User: The target is a DUF1566 domain-containing protein from Pseudomonas.

Target sequence: EETQDTSLAQVDGIPAIGAEWPGQGGIYAGLMRGRDGRPDYHLIVASAESDGELQWGGYGSKSSATSKWDGLANTKALVEEGGHPAAEFVASVTISGHNDFYLPAQAELMLTWANVPDVFAEGWHWSSTQYSADDAFGTTFGGGYTFSTGKGSDLRVRPVRRLIR

Starting minibinder: MESIREQLNKLISGESDDFIELPLKDSKGRDIIVRIYLLDTGGLFLVEVENEDGRIISYVMDKEEAIEFVKERQ

A model of the two together, with the target as the first chain:
Amino acid sequence: EETQDTSLAQVDGIPAIGAEWPGQGGIYAGLMRGRDGRPDYHLIVASAESDGELQWGGYGSKSSATSKWDGLANTKALVEEGGHPAAEFVASVTISGHNDFYLPAQAELMLTWANVPDVFAEGWHWSSTQYSADDAFGTTFGGGYTFSTGKGSDLRVRPVRRLIR
Amino acid sequence: MESIREQLNKLISGESDDFIELPLKDSKGRDIIVRIYLLDTGGLFLVEVENEDGRIISYVMDKEEAIEFVKERQ
């Protein structure tokens, strides 16, 4: 039997969007286009049972977590800066043996909503994308759009991870 | 200047990997900036609207919806 690497998933192929991806920690949400010379990647969204409800943190201070696209980089920056409970929570989870979960960037959260809206719980969800020293971007349930809100607000936090084939 | 359809097609094909930025007007004639990014290769777009006071609202829409969105705000 191969190790827990991606060869077993490649043998089984890519599941349909909306289906559980066995061993990968959640529901398949679709293929994100890579940017800045990076490869495309499959986005996997954890179940609502894995959600936290936490503040973005750092109200009044600018963060380098400004990418609309790269939630992994944003989450890493927020964790390294400290004082960002939402990002710190998702970086600490282990699901199905994976510990590479992160807080999705604005675009990653929007793709998840567009492709698999049923995986969202009701309420607002944080993205990892900063808008200003005071605000970060979140997404509303049912509306399918994002807007900024105060970093001190407790919103739902949904872990995601990426898989590159 | 290329048509919005041509610009969106270039994002889909990979001929452009940047975004489209359009200075437009809202229904009351106020200045807005609309930025359109390819979200996935299937033709979903992230459409970002920044109003005069710097507030940003974003939407997901397909190509035809994005074209209509722009046309309504010219």

All structures and effects on binding here come from computational predictions, not measurements.

Should the binder mutations L46F/V60A be avoided?

Advisor: No, they boost predicted binding greatly and become the baseline. On the binder's third strand, L46 touches only target M110, whereas F46 also reaches K68, W69, Q106 and A107. On the fourth strand, A60 keeps target M110 but gives up A114, which binder L44 picks up. The ring probably fills its site better, though neither mutation is tested alone.

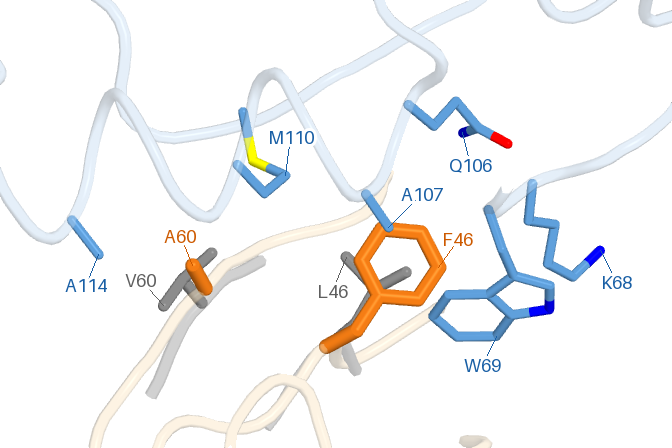
L46F/V60A near target K68, W69, Q106, A107, M110 and A114, with old side chains gray, new ones orange and target residues blue. These views use one predicted model apiece and draw its polar contacts as dashes; some don't hold up in repeat predictions, and the text doesn't count them.

User: Compare L39M/F46V with the baseline: which binds more tightly?

Advisor: The baseline, by a wide predicted margin. Binder loop residue L39 normally rests against target M32, A107 and L111 and pairs its backbone with R33. The variant cannot be placed reliably, so its contacts are unknown. Trading F46's broad ring for a small valine may contribute.

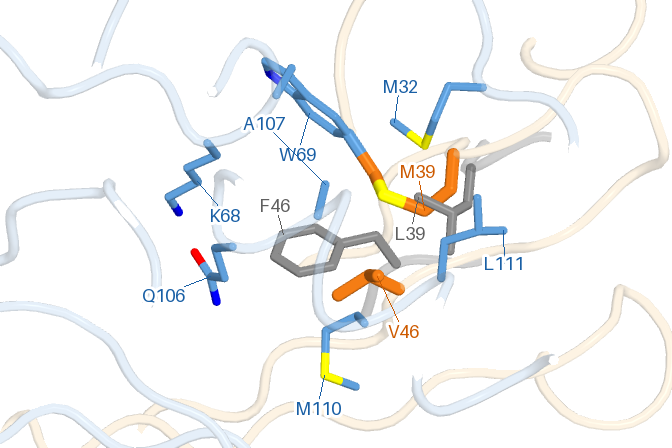
L39M/F46V with target M32, W69, A107, M110 and L111.

User: Does R55E compromise recognition of the target?

Advisor: No, predicted recognition improves, and R55E joins the baseline. Either side chain at this fourth-strand position only grazes target Y131. Binder T41 gains contact with target L31, but nothing local explains the improvement.

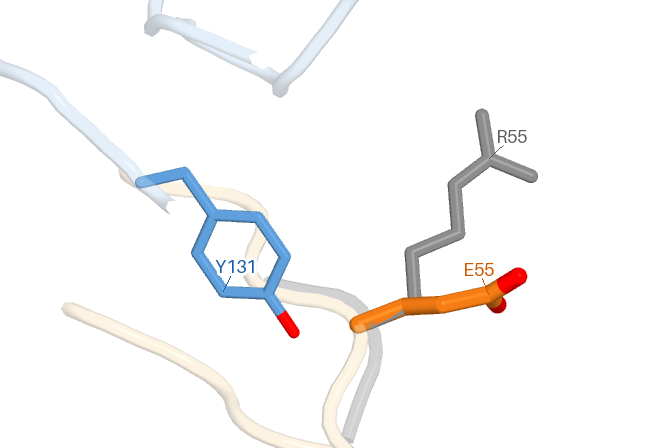
R55E beside target Y131.

User: Is S58A a gain, a loss or neutral for binding?

Advisor: A large predicted loss, so S58 stays. Both residues pair the fourth strand's backbone with target T146. Alanine lacks serine's hydroxyl, but the contacts don't account for the drop.

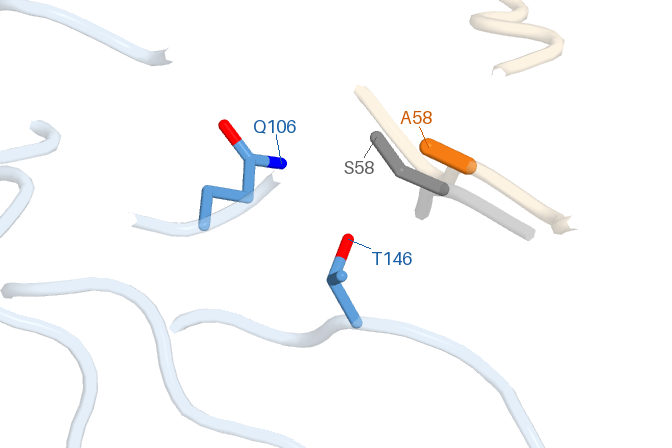
S58A with target Q106 and T146.

User: Assume I56L is introduced. Is binding predicted to drop?

Advisor: Yes, sharply, and it is discarded. Leucine lies against target Y131 and F137 just as isoleucine does, while binder T41 loses target L31. Similar greasy side chains evidently need not be interchangeable, though the cause is unclear.

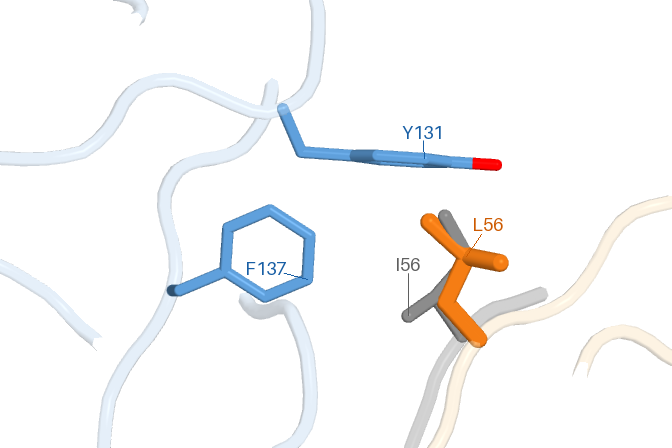
I56L against target Y131 and F137.

User: Is binding gained or reduced with F46H/S58Q/Y59R?

Advisor: Greatly reduced in the prediction, so the baseline stands. The mutations replace the ring against target W69 and M110, the small residue paired with T146 and the ring against Y145. No dependable binding arrangement emerges, and the blame cannot be divided.

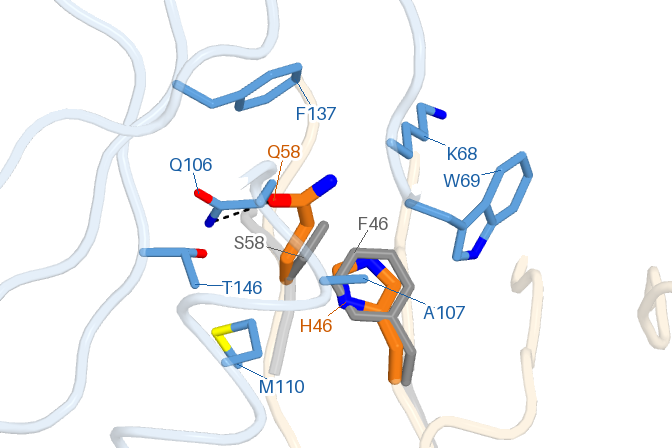
S58Q and F46H with target W69, Q106, M110, F137 and T146.

User: Should E15N/I56E/D62N be avoided?

Advisor: No, predicted binding rises, and this is the new baseline. E56 keeps target F137, gives up Y131 and forms a salt bridge with K68, which binder F46 no longer touches. In a binder loop, the backbones of G14 and the previously unengaged N15 now hydrogen-bond to target R33. Position 62 has no lasting contact either way. The new charge pair and loop bonds may both help.

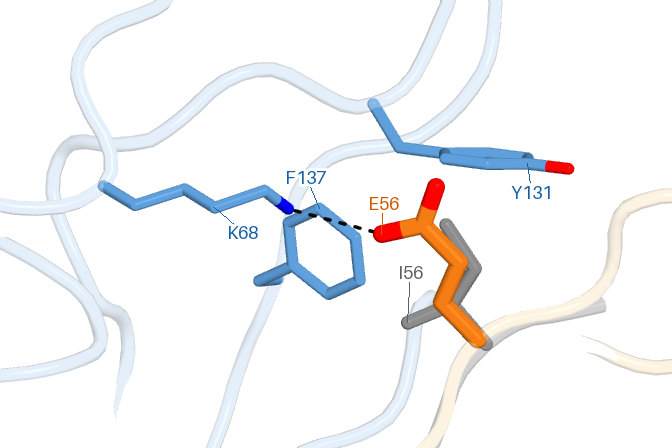
I56E with target K68, Y131 and F137.

User: Which binds more tightly, D17R/L44F or the baseline?

Advisor: The baseline is predicted to be far tighter. Binder D17 hydrogen-bonds to the backbone of target D36 despite their like charges; R17 instead forms a salt bridge with target D40. F44 touches target A114 as leucine does. Binder G14, L39 and T41 lose target R33, M32 and L31, respectively, suggesting that the new charge pair cannot offset disturbed loops.

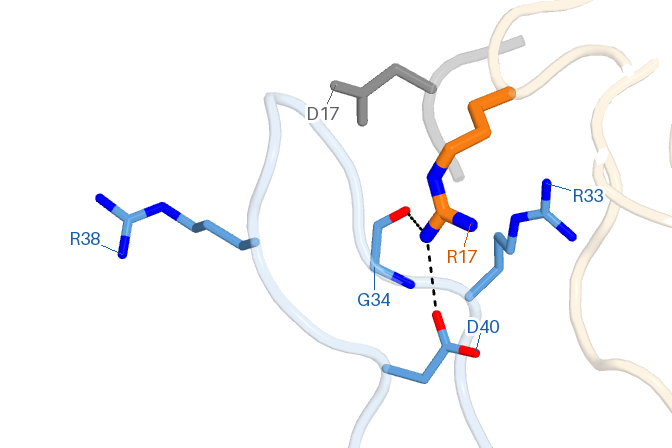
D17R near target R33, G34, R38 and D40, with the old binder laid onto the new pose.

User: Does I12L/L39M/L44Y compromise recognition?

Advisor: Yes, predicted recognition weakens, so it is set aside. Position 12, in the binder's first helix, still only brushes target R33, and Y44 keeps target A114. M39 retains target A107, M110 and L111 but loses M32, while binder L38 comes off target R33. Despite new bonds elsewhere, the fit along this edge may be looser.

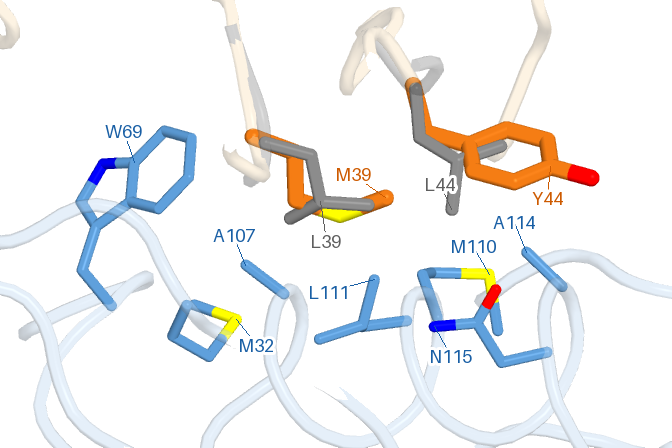
L39M and L44Y with target M32, A107, M110, L111 and A114.

User: How would you label L39R/D40E: gain, loss or neutral?

Advisor: A large predicted loss, with no trustworthy pose, so it is not kept. Binder D40 only skims target L31, R33 and L111, whereas L39 sits among nonpolar M32, A107, M110 and L111. Putting a charged arginine there is the likelier problem, though it is not isolated.

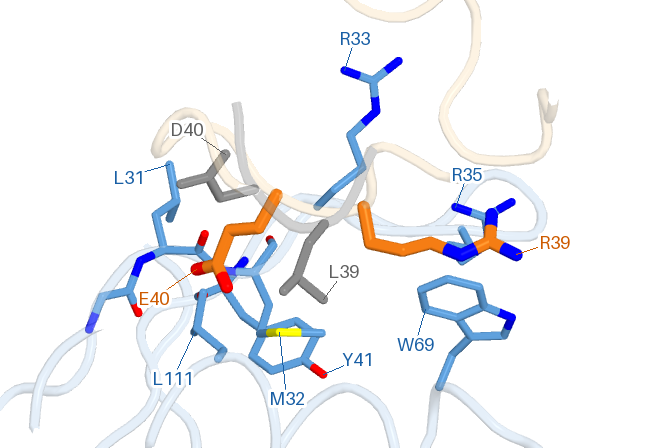
L39R/D40E near target L31, M32, R33 and L111, with the variant laid onto the earlier design's pose.

User: With Y37I/E56D, is binding predicted to drop?

Advisor: Yes, steeply, and the baseline holds. On the binder's second strand, Y37 spans target R35 and W69, while I37 reaches only W69. D56 preserves the contacts with target K68 and F137 and adds Y131; binder T41 loses target L31. Since the salt bridge survives, the missing ring is a plausible cause.

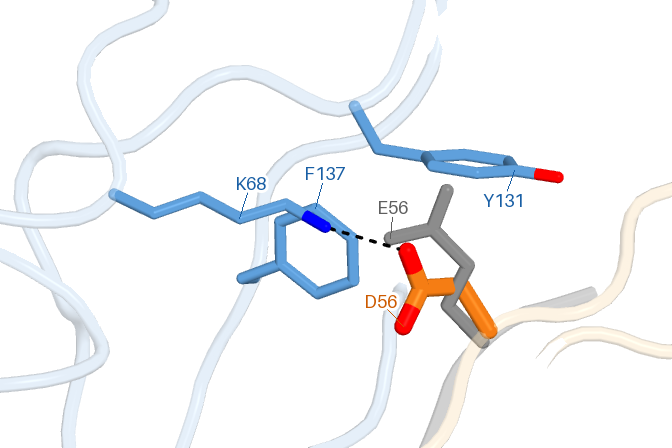
E56D with target K68, Y131 and F137.

User: Is binding gained or reduced with S13E/S58A?

Advisor: Neither; predicted binding is about level, and the baseline stays. Helix position 13 has no persistent target contact before or after. A58 keeps its backbone pairing with target T146 but loses another hydrogen bond to it. S58A alone is costly on the earlier baseline, so its effect seems to depend on context.

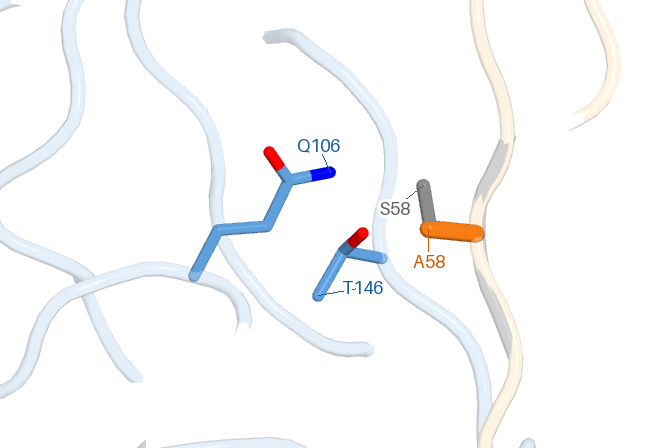
S58A beside target Q106 and T146.

User: Should L44I/Y59F/A60V be avoided?

Advisor: Yes, predicted binding drops, so they are left out. I44 adds target L111 to A114, F59 keeps Y145, and V60 adds A114 to M110. However, binder L39 loses target A107, T41 loses L31, and S58 loses a hydrogen bond to T146. Extra bulk against the target's helix may shift the binder.

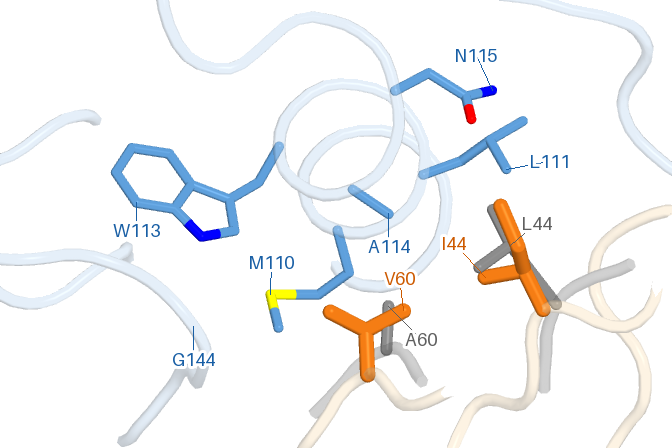
A60V and L44I with target M110, L111, A114 and N115.

User: Compare L11I/L38Y/L39V with the baseline: which is tighter?

Advisor: The baseline, according to the prediction. Helix position 11 still scarcely meets target R33, while Y38 stays against R33 and adds backbone hydrogen bonds to R33 and R35. V39 keeps its backbone pairing but trades target M32, A107, M110 and L111 for W69. Valine is probably too short for the patch that leucine covers.

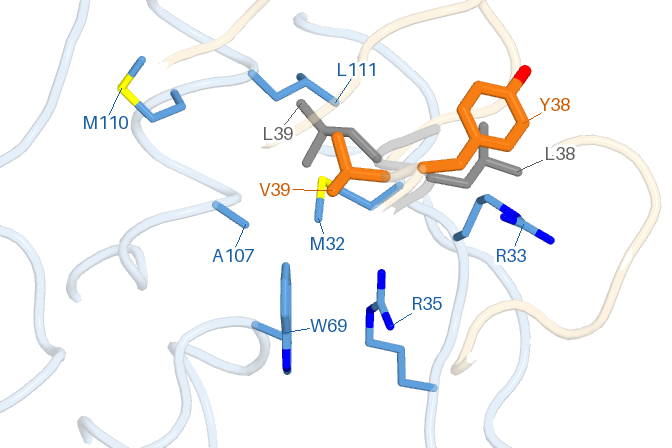
L39V and L38Y with target M32, R33, R35, W69, A107, M110 and L111.

User: Does L38E/L44K compromise recognition?

Advisor: No, predicted recognition is essentially unaffected, and the baseline is retained. E38 still lies against target R33, adding a salt bridge to it and a backbone hydrogen bond to R35. K44 keeps target A114 and hydrogen-bonds to N115, while binder G14 loses its bond to target R33. These positions seem to tolerate charge, without net benefit.

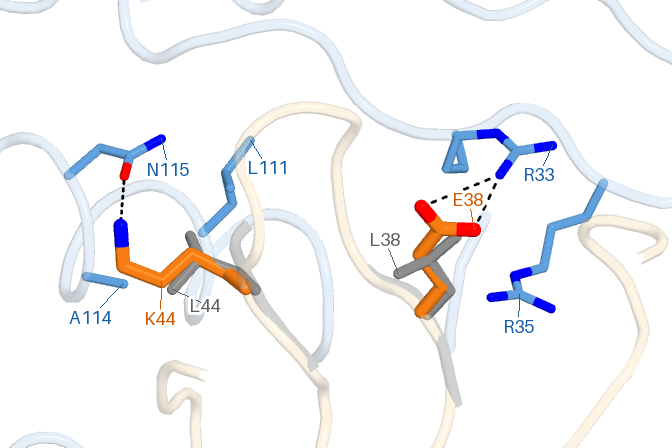
L38E/L44K with target R33, R35, A114 and N115.

User: Is F46I a gain, a loss or neutral?

Advisor: A large predicted loss, so F46 remains. Isoleucine still touches target W69, A107 and M110 but misses Q106. Being hydrophobic is apparently not enough; the site seems to suit a flat ring's reach.

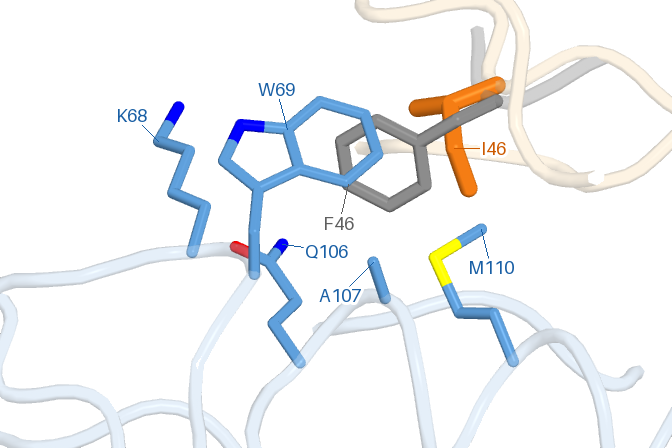
F46I among target K68, W69, Q106, A107 and M110.

User: Suppose F46Y is introduced. Is binding predicted to drop?

Advisor: Yes, so it is not adopted. Tyrosine retains target W69, Q106, A107 and M110 and even hydrogen-bonds to Q106, but binder T41 loses target L31. The hydroxyl may cost more to accommodate than its bond returns, although the drop is smaller than with isoleucine.

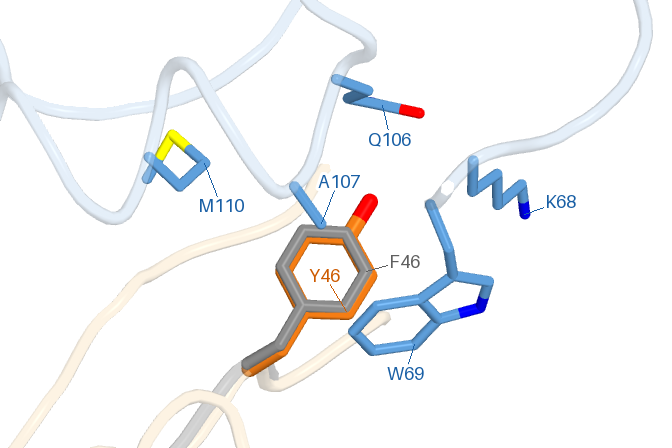
F46Y among target K68, W69, Q106, A107 and M110.

User: Is binding gained or reduced with F46L/E48W?

Advisor: Strongly reduced in the prediction, leaving the baseline unchanged. L46 holds target W69 and M110 but loses Q106 and A107. Along the same strand, W48 merely leans on target K68, where glutamate forms a salt bridge. Both the thinner packing and the lost charge pair could matter.

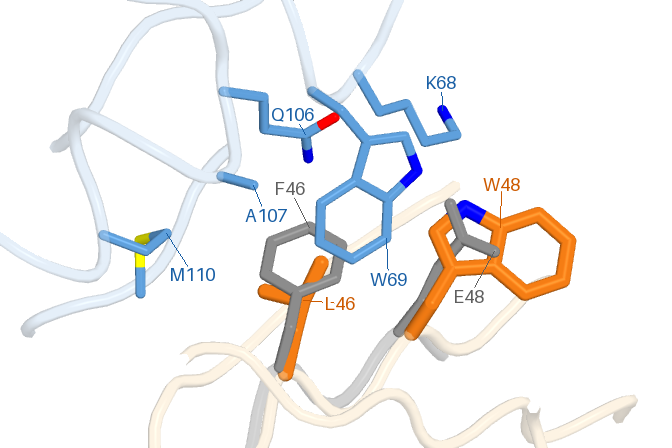
F46L/E48W with target K68, W69, Q106, A107 and M110.

User: Should F46A/S58R/Y59N be avoided?

Advisor: Yes, predicted binding falls heavily. A46 hardly reaches target W69 and M110. R58 keeps a hydrogen bond to target T146 but loses the backbone pairing, and N59 leaves Y145 for W113. Binder G54, E56 and I57 lose target Y131, F137 and Y145, respectively, suggesting that the fourth strand peels away.

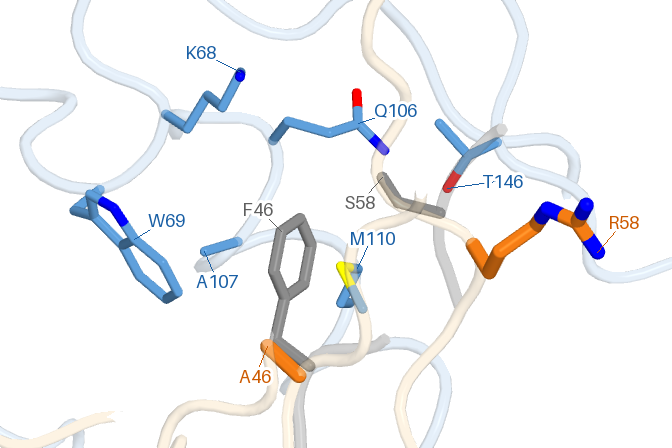
S58R and F46A with target W69, Q106, A107, M110 and T146.

User: Which design is best overall, and what does this target want?

Advisor: The best carries E15N/L46F/R55E/I56E/V60A/D62N. It is predicted to bind far better than the start, with a confidently modelled interface.

Final sequence: MESIREQLNKLISGNSDDFIELPLKDSKGRDIIVRIYLLDTGGLFFVEVENEDGEEISYAMNKEEAIEFVKERQ

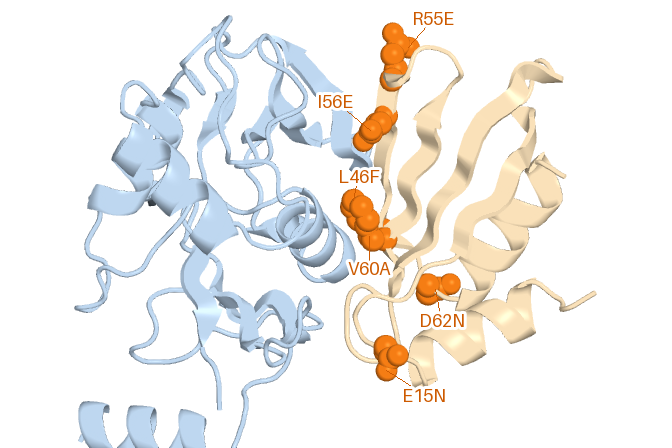
The final complex, with the target pale blue, the binder pale orange and side chains that differ from the start as orange spheres.

The predictions favor a nonpolar center, with binder F46 against target W69, Q106, A107 and M110, and binder L39 against M32, A107, M110 and L111. Phenylalanine beats isoleucine and tyrosine directly, and every variant replacing L39 fares worse, though always alongside other mutations.

Around that center, they favor glutamates at binder 48 and 56 for target K68, a ring at 37 across target R35 and W69, and binder I57 and Y59 against target Y145. Small residues appear to suit 58, which pairs with target T146, and 60, which faces M110. The binder loop from 14 to 17 hydrogen-bonds along target R33 to D36. Binder E55 helps for unclear reasons, while 38 and 44 can accept charge together.

The predictions argue against shrinking or adding polarity to 46, leucine at 56, and combinations that put charge at 39 or long side chains at 58. A new hydrogen bond or salt bridge is unlikely to pay if existing packing is lost along the way.